# Reading a nanobody interface with NbdA, change by change

The target is the GGDEF domain of the cyclic di-GMP phosphodiesterase NbdA from Pseudomonas aeruginosa.

Target sequence: KGLAVMFLDLDHFKRINDSLGHDSGDQLLKIVSERIRSVLRDSDVVARFAGDEFCVLADLTQDHEAHILSQRLMQKMKEPIALDGRTLVMTASVGVSLYPNDGEQCEELLKNAGLALHQSKACGRNNAQFFSR

Starting nanobody, numbered sequentially along its chain: EVQLLESGGGEVQPGGSLRLSCAASGFTFSSYSMSWYRQAPGKQREWVSIILDSGDAYYAESVKGRFTISRDNAKNTLYLQMSSLRAEDTAVYYCARARVEREPGFSIYEPDYWGQGTLVTVKP

Predicted starting complex, target first:
Amino acid sequence: KGLAVMFLDLDHFKRINDSLGHDSGDQLLKIVSERIRSVLRDSDVVARFAGDEFCVLADLTQDHEAHILSQRLMQKMKEPIALDGRTLVMTASVGVSLYPNDGEQCEELLKNAGLALHQSKACGRNNAQFFSR
Amino acid sequence: EVQLLESGGGEVQPGGSLRLSCAASGFTFSSYSMSWYRQAPGKQREWVSIILDSGDAYYAESVKGRFTISRDNAKNTLYLQMSSLRAEDTAVYYCARARVEREPGFSIYEPDYWGQGTLVTVKP
Repeated sequence: KGLAVMFLDLDHFKRINDSLGHDSGDQLLKIVSERIRSVLRDSDVVARFAGDEFCVLADLTQDHEAHILSQRLMQKMKEPIALDGRTLVMTASVGVSLYPNDGEQCEELLKNAGLALHQSKACGRNNAQFFSR
Repeated sequence: EVQLLESGGGEVQPGGSLRLSCAASGFTFSSYSMSWYRQAPGKQREWVSIILDSGDAYYAESVKGRFTISRDNAKNTLYLQMSSLRAEDTAVYYCARARVEREPGFSIYEPDYWGQGTLVTVKP
């Protein structure tokens, strides 16, 4: 029995807001939250941490389930989003840490998922990175 | 001049099917993304589906699995195959050409020309 901690960050959210306006950016965040929940099981948890960053906690039977979930999340974000008569196509970046191999404590798992997210962005965004030492 | 002419609307029973067509002229059809919108009486126009110039197709959640958008670039024609129709699908359906604003890392598609619309009525 394992757990995945995932950070998901919307790629280029500030530029999207600059192009669409902040009211549309708030609508976008609500749609993204709904999309994340639509991919998750009832036992999984999503929370918005700050701005355009979301944290997902997902129970795992097997470690490969985290990879499948991260790909499903990214694919769901690529679906066009209808905003006030316009259609936005964008992507997201994901960082993942796995209990217990990447940490046994909440703080360590969150830190390591954040490091993986940073690596995702450094590798060009629109990808999922798993924490590795 | 850009022209978009919809056809194929009509009355249909619940659970039935219709195929909408949009004949396009006055521009290089294959170079543009194309979309369908609909407007029910008393409601705001809503997005239904878009097909990109790449051929990738996307749908509003309310029609996903029931509607299929397609295009025939040789005939300059956009299609919407509608099946399993419901009363809430009753609306005027509009074909629209979408221009794209491409930014690093995202794209915004905005309709710039519209057809006259074709009425679809799903009987109660």

All structures and effects on binding described here are computed predictions, not laboratory measurements.

## The CDR3 loop

Q: What does E103G/F106W/S107A do in the binder's CDR3 loop?

A: It comes out level in the prediction with the starting design, which remains the reference, the best design so far. Gly103 gives up the salt bridge from Glu103 to target Arg15. Trp106 touches target His12, Ile16 and Met90, as Phe106 does, but loses Arg15 and Leu88, while Ala107 keeps the backbone hydrogen bond to target Val89. New hydrogen bonds, from binder Glu101 to target Ser19 and from the binder's Pro104 backbone to target His12, may offset the losses.

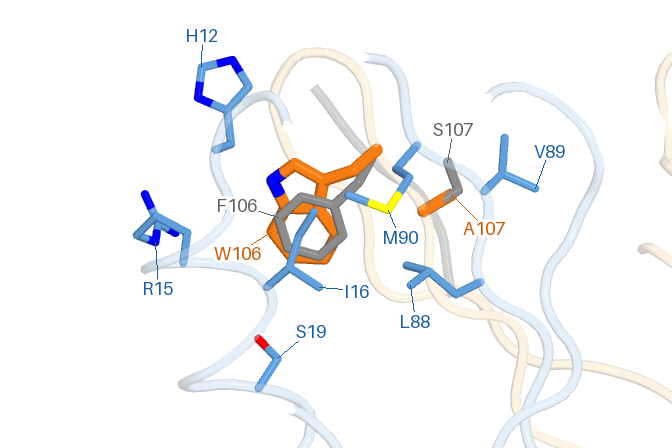
F106W and S107A are shown near target His12, Arg15, Ile16, Val89 and Met90, with old side chains in gray, new ones in orange and target residues in blue. Dashes in these pictures mark polar contacts in a single prediction; only those that persist from model to model count as bonds in the text.

Q: How does P104S, in the same loop, compare?

A: This mutant underperforms in silico and is set aside. Binder Pro104 rests against target Arg15, whereas serine makes a backbone hydrogen bond to target His12. That exchange may be a poor one, even though binder Tyr37 and Pro111 pick up contact with target Gly85.

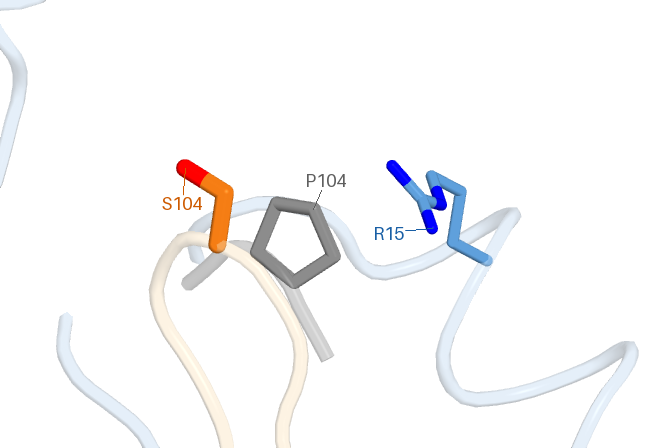
P104S is shown beside target Arg15.

Q: What if the neighboring glycine gains a side chain, as in G105L?

A: The prediction hardly moves, and the reference stays. Binder Gly105 only grazes the target. Leucine reaches target Asp11, His12 and Arg125, and its backbone forms a hydrogen bond with that of target Thr91. These added contacts bring no clear gain, so a larger interface is not automatically a better one.

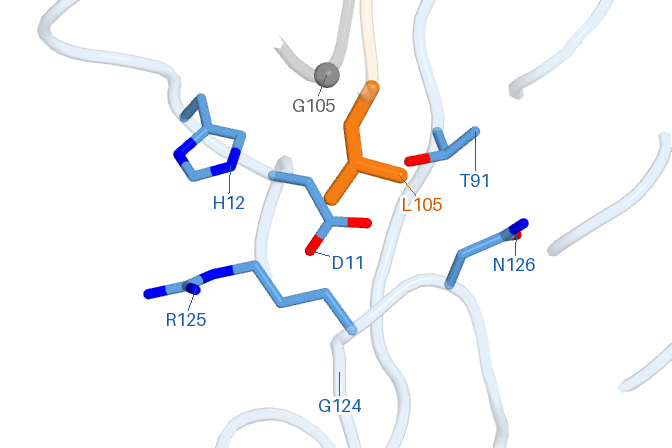
G105L is shown with target Asp11, His12, Thr91 and Arg125.

Q: Further along CDR3, what follows from I108M?

A: The mutant comes out behind in the prediction. Binder Ile108 lies against target Leu20 and Arg86. Methionine keeps Arg86 but trades Leu20 for target Leu88, which binder Phe106 stops touching. The branched isoleucine probably fits beside the target's helix better than a long, flexible chain does, and new polar contacts elsewhere in the loop do not make up the difference.

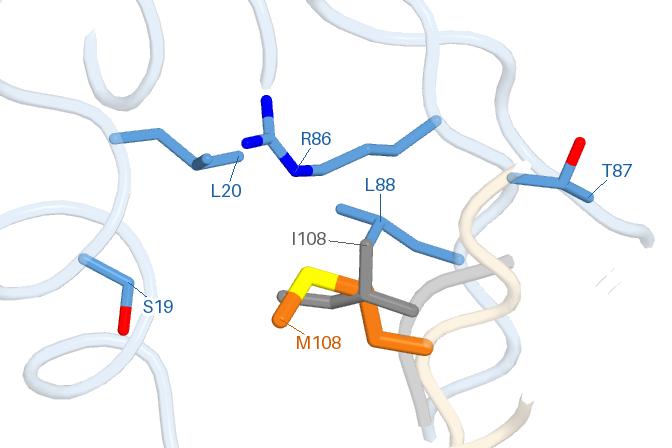
I108M is shown among target Leu20, Arg86 and Leu88.

Q: How does an aromatic ring in place of the glycine, G105Y, fare?

A: It falls far behind in the prediction. Binder Tyr105 settles against target His12, and binder Phe106 loses its own contact with that histidine. Since leucine is tolerated here, a plausible reading is that the large, rigid ring competes with its neighbor for the same surface.

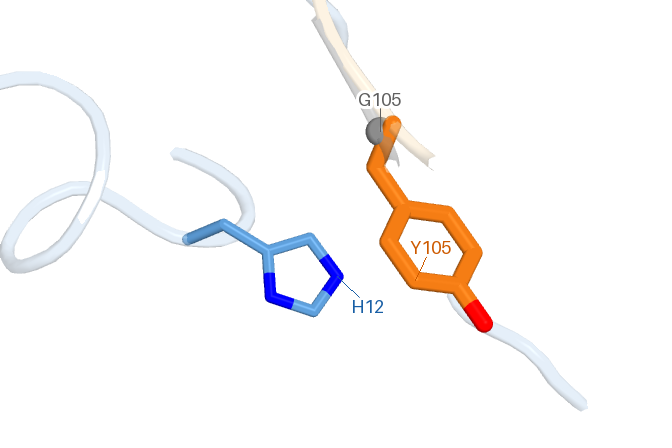
G105Y is shown next to target His12.

## Along the target's strand and helix

Q: What does reversing a CDR3 charge with E110R do?

A: In silico, the mutant underperforms the reference. Both side chains lie against target Arg86, but arginine brings a positive charge next to another, which probably costs something through repulsion. The binder's framework also loses the Tyr37 hydrogen bond to target Gly85 and the Trp47 contact with target Ala82.

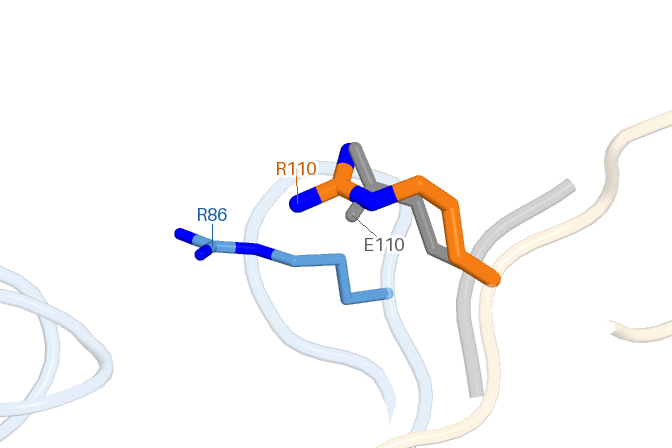
E110R is shown beside target Arg86.

Q: What happens when E103L/P104D/F106Y alters the middle of CDR3?

A: It underperforms by a wide margin in silico. The binder cannot be placed reliably on the target, so its new contacts are unknown. In the reference, binder Glu103 and Pro104 meet target Arg15, and binder Phe106 sits in a largely nonpolar patch. Losing the salt bridge or adding a hydroxyl to that patch could hurt, but no single change can be blamed.

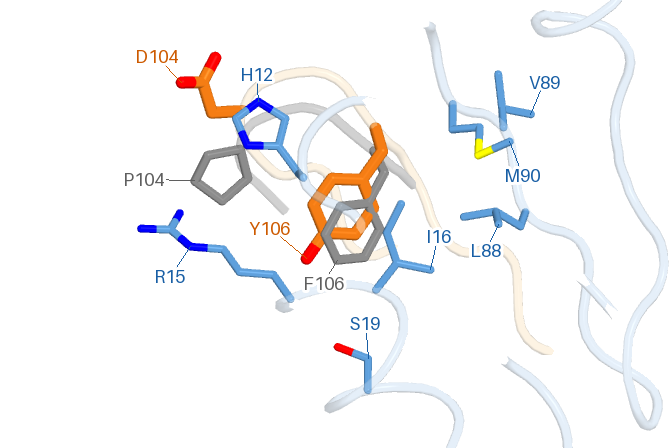
F106Y and P104D are shown with target His12, Arg15, Ile16, Leu88 and Met90.

Q: What is the effect of F106R alone?

A: The prediction puts it far behind, with no trustworthy arrangement of the complex. Binder Phe106 normally spans target His12, the helix residues Arg15 and Ile16, and Leu88 and Met90 in and just beyond the strand. A charged side chain is likely a poor match for that greasy surface, especially with the target's positive Arg15 alongside.

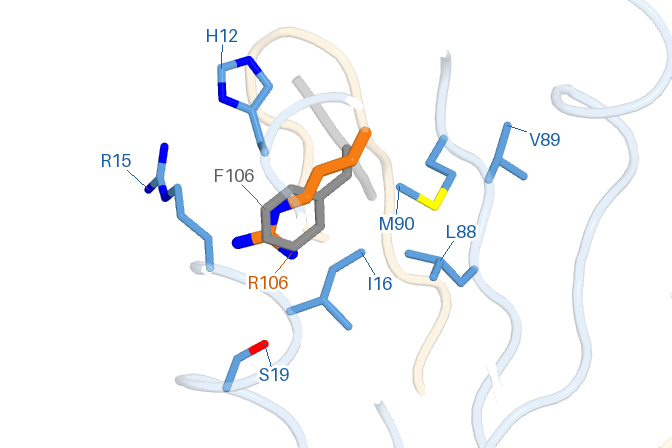
F106R is shown among target His12, Arg15, Ile16, Leu88 and Met90.

Q: Does removing a hydroxyl with S107A alone make a difference?

A: The mutant ties with the reference in silico and is not kept. Binder residue 107 bonds to target Val89 backbone to backbone, as paired strands do, and alanine does this just as serine does. Some packing shifts, with binder Tyr109 leaving target Val89 and binder Trp47 reaching target Pro80, but the hydroxyl appears dispensable.

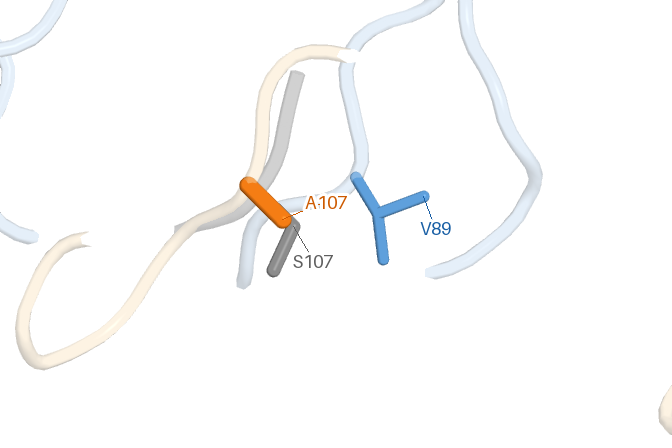
S107A is shown next to target Val89.

Q: What about a short, neutral side chain at position 110, E110T?

A: It comes out ahead in the prediction and becomes the reference. Binder Thr110 lies against target Arg86 just as glutamate does, so the contacts do not explain the gain. The glutamate forms no salt bridge there in the model, and its charge may be of little use. Threonine's preference for an extended backbone could also help.

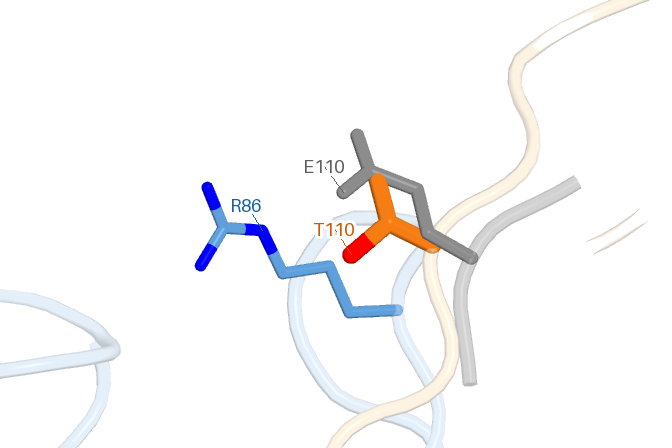
E110T is shown beside target Arg86.

Q: With Thr110 in place, how does G105S/S107F/T110I perform?

A: This mutant heavily underperforms in silico, and no dependable bound structure emerges. In the reference, binder Gly105 skims the target, Ser107 pairs with target Val89, and Thr110 touches target Arg86. A bulky ring at 107 might disturb the backbone pairing, but the three changes cannot be separated.

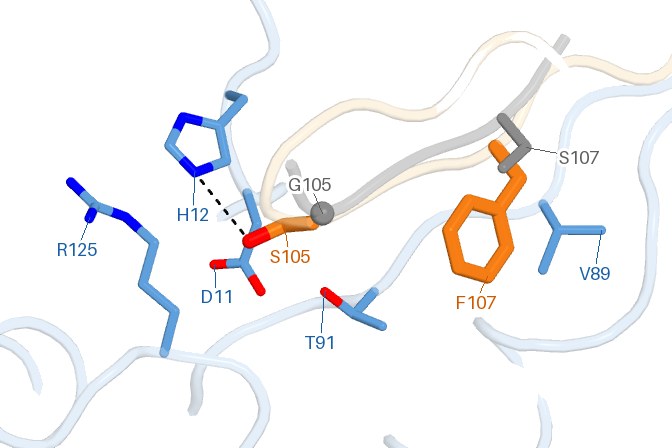
G105S and S107F are shown with target Asp11, His12, Val89, Thr91 and Arg125.

## CDR1, CDR2 and the nonpolar surfaces

Q: What comes of S31D/L52F/S107A, with one change in each CDR?

A: It outperforms the reference in silico, and all three changes are carried forward with E110T. In CDR2, binder Leu52 has no lasting contact, whereas Phe52 reaches target Pro80 and Val89, nonpolar residues that suit an aromatic ring. Binder residue 31 in CDR1 makes no steady contact in either form, and Ala107 keeps its backbone bond. The salt bridge from binder Lys64 to target Glu79 is lost. Because S107A alone makes little difference, Phe52 is a plausible contributor, though no mutant isolates it.

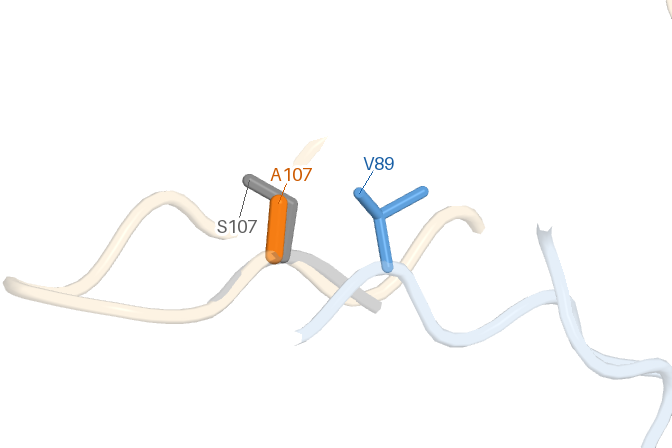
The S107A change of this mutant is shown beside target Val89.

Q: How does F106M, swapping a ring for a flexible nonpolar chain, turn out?

A: It lands behind the new reference in the prediction. Binder Met106 holds on to target Arg15 and Ile16 but lets go of His12, Leu88 and Met90, and binder Ile108 loses target Leu20. New hydrogen bonds from binder Gly105 to target Thr91 do not compensate. Being nonpolar seems insufficient here without the breadth of the ring.

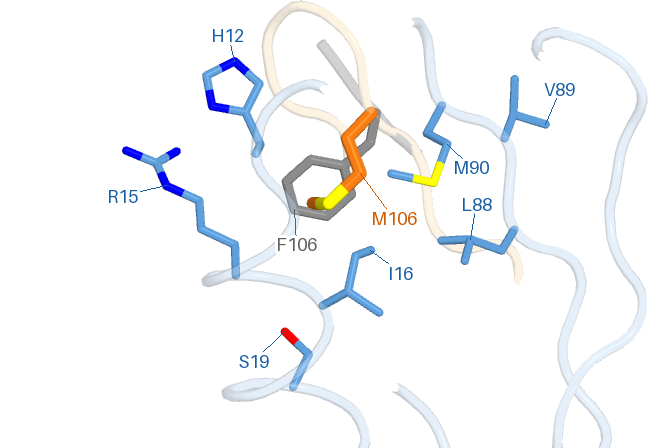
F106M is shown among target His12, Arg15, Ile16, Leu88 and Met90.

Q: Two residues along, what does I108K do?

A: The mutant comes out far behind in the prediction. Binder Lys108 gains a hydrogen bond to target Ser19, but it leaves target Leu20 and brings a positive charge close to target Arg86. The binder also loses its Glu103 salt bridge, the Phe106 contact with target His12 and the Phe52 contact with target Val89. Repulsion on top of lost packing may explain why lysine costs more than methionine.

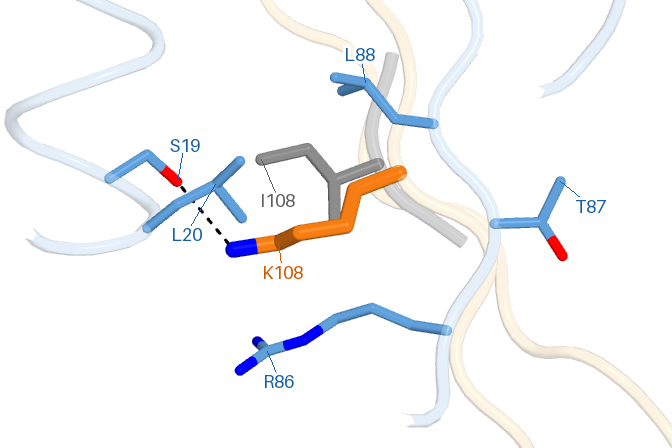
I108K is shown with target Ser19, Leu20 and Arg86.

## The base and middle of CDR3

Q: What does A98L do near the start of CDR3?

A: In silico it outperforms the reference and takes its place. Neither alanine nor leucine at binder position 98 makes steady contact with the target, and the only addition is binder Tyr37 resting against target Gly85. The larger side chain might support the loop from within the binder, but the contacts leave the cause open.

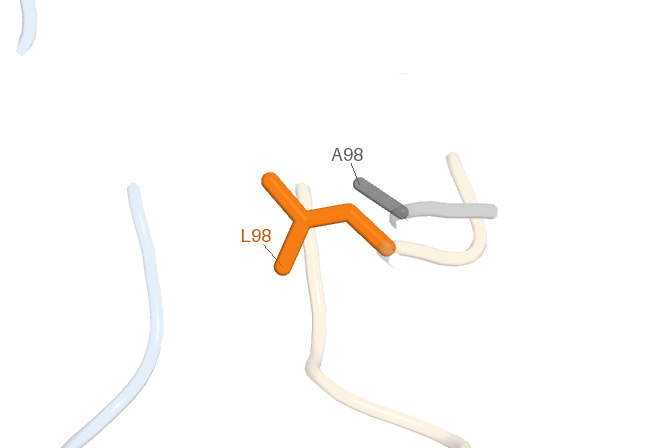
A98L is shown with no target residue close enough to be drawn.

Q: How does S54P/P104D/T110Q, spanning CDR2 and CDR3, compare?

A: The prediction is essentially unchanged, so the reference stands. Binder residue 54 has no stable contact either way, and Gln110 touches target Arg86 as threonine does. Binder Asp104 makes a backbone hydrogen bond to target Arg15, which Pro104 only brushes in this reference. Proline is therefore replaceable in this combination, although opposing effects could be cancelling.

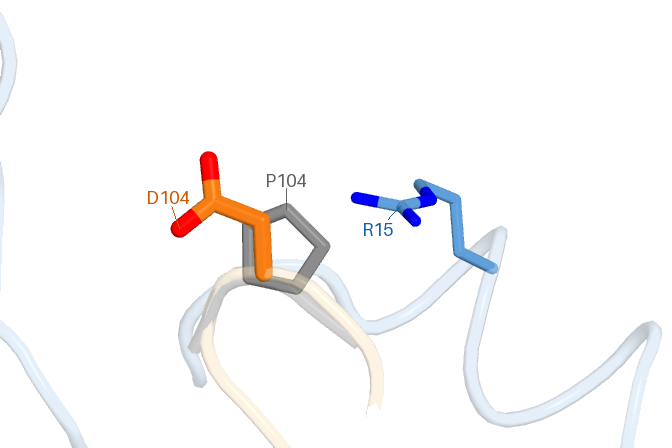
P104D is shown beside target Arg15.

Q: What does E103G do on its own?

A: It runs even with the reference in silico and is not adopted. The salt bridge to target Arg15 disappears, while binder Glu101 gains a hydrogen bond to target Ser19 and binder Pro104 meets target His12. The same contacts appear in E103G/F106W/S107A, which suggests that the loop can adjust to cover the loss.

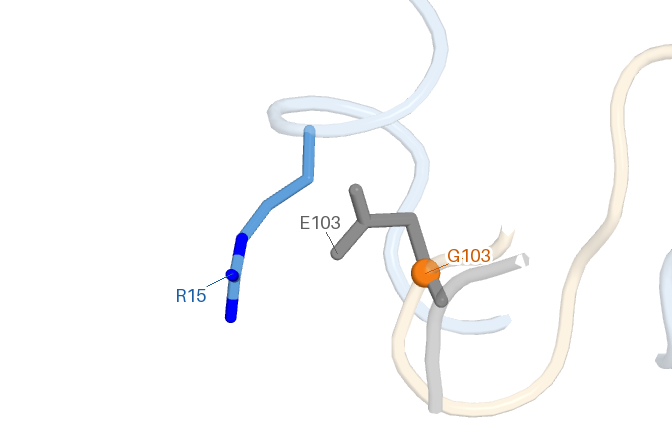
E103G is shown next to target Arg15.

## The whole interface

The best design carries S31D/L52F/A98L/S107A/E110T. It comes out far ahead of the starting design in the prediction, and its interface is modelled with confidence.

Final sequence: EVQLLESGGGEVQPGGSLRLSCAASGFTFSDYSMSWYRQAPGKQREWVSIIFDSGDAYYAESVKGRFTISRDNAKNTLYLQMSSLRAEDTAVYYCARLRVEREPGFAIYTPDYWGQGTLVTVKP

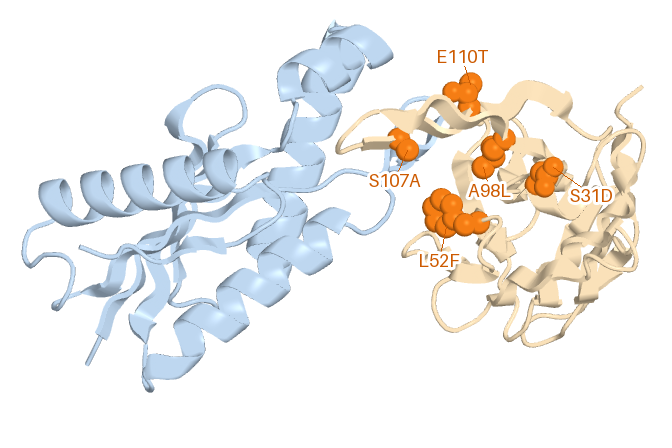
The final complex is shown with the target in pale blue, the binder in pale orange and the side chains that differ from the start as orange spheres.

The predictions favor a CDR3 that pairs with the target's strand, through backbone hydrogen bonds from binder residues 107 and 109 to target Val89 and Thr87, and that fills the nonpolar surface between strand and helix. Binder position 106 does best with a nonpolar aromatic ring: phenylalanine covers target His12, Arg15, Ile16, Leu88 and Met90, and tryptophan is tolerated in one combination. At binder position 108, isoleucine against target Leu20 and Arg86 is preferred.

Around this core, the predictions favor a small residue at binder position 107 and neutral threonine at 110. They also favor Leu98, despite its lack of direct contact, and the combination that places binder Phe52 on target Pro80 and Val89. Binder Tyr37, Trp47, Ile50 and Tyr58 complete the modelled interface, though none is varied here, and the Glu103 salt bridge appears optional.

The changes to avoid, according to the predictions, are positive charges at binder positions 106, 108 and 110, near the target's Arg15 and Arg86, along with methionine at 106 or 108, tyrosine at 105 and serine at 104.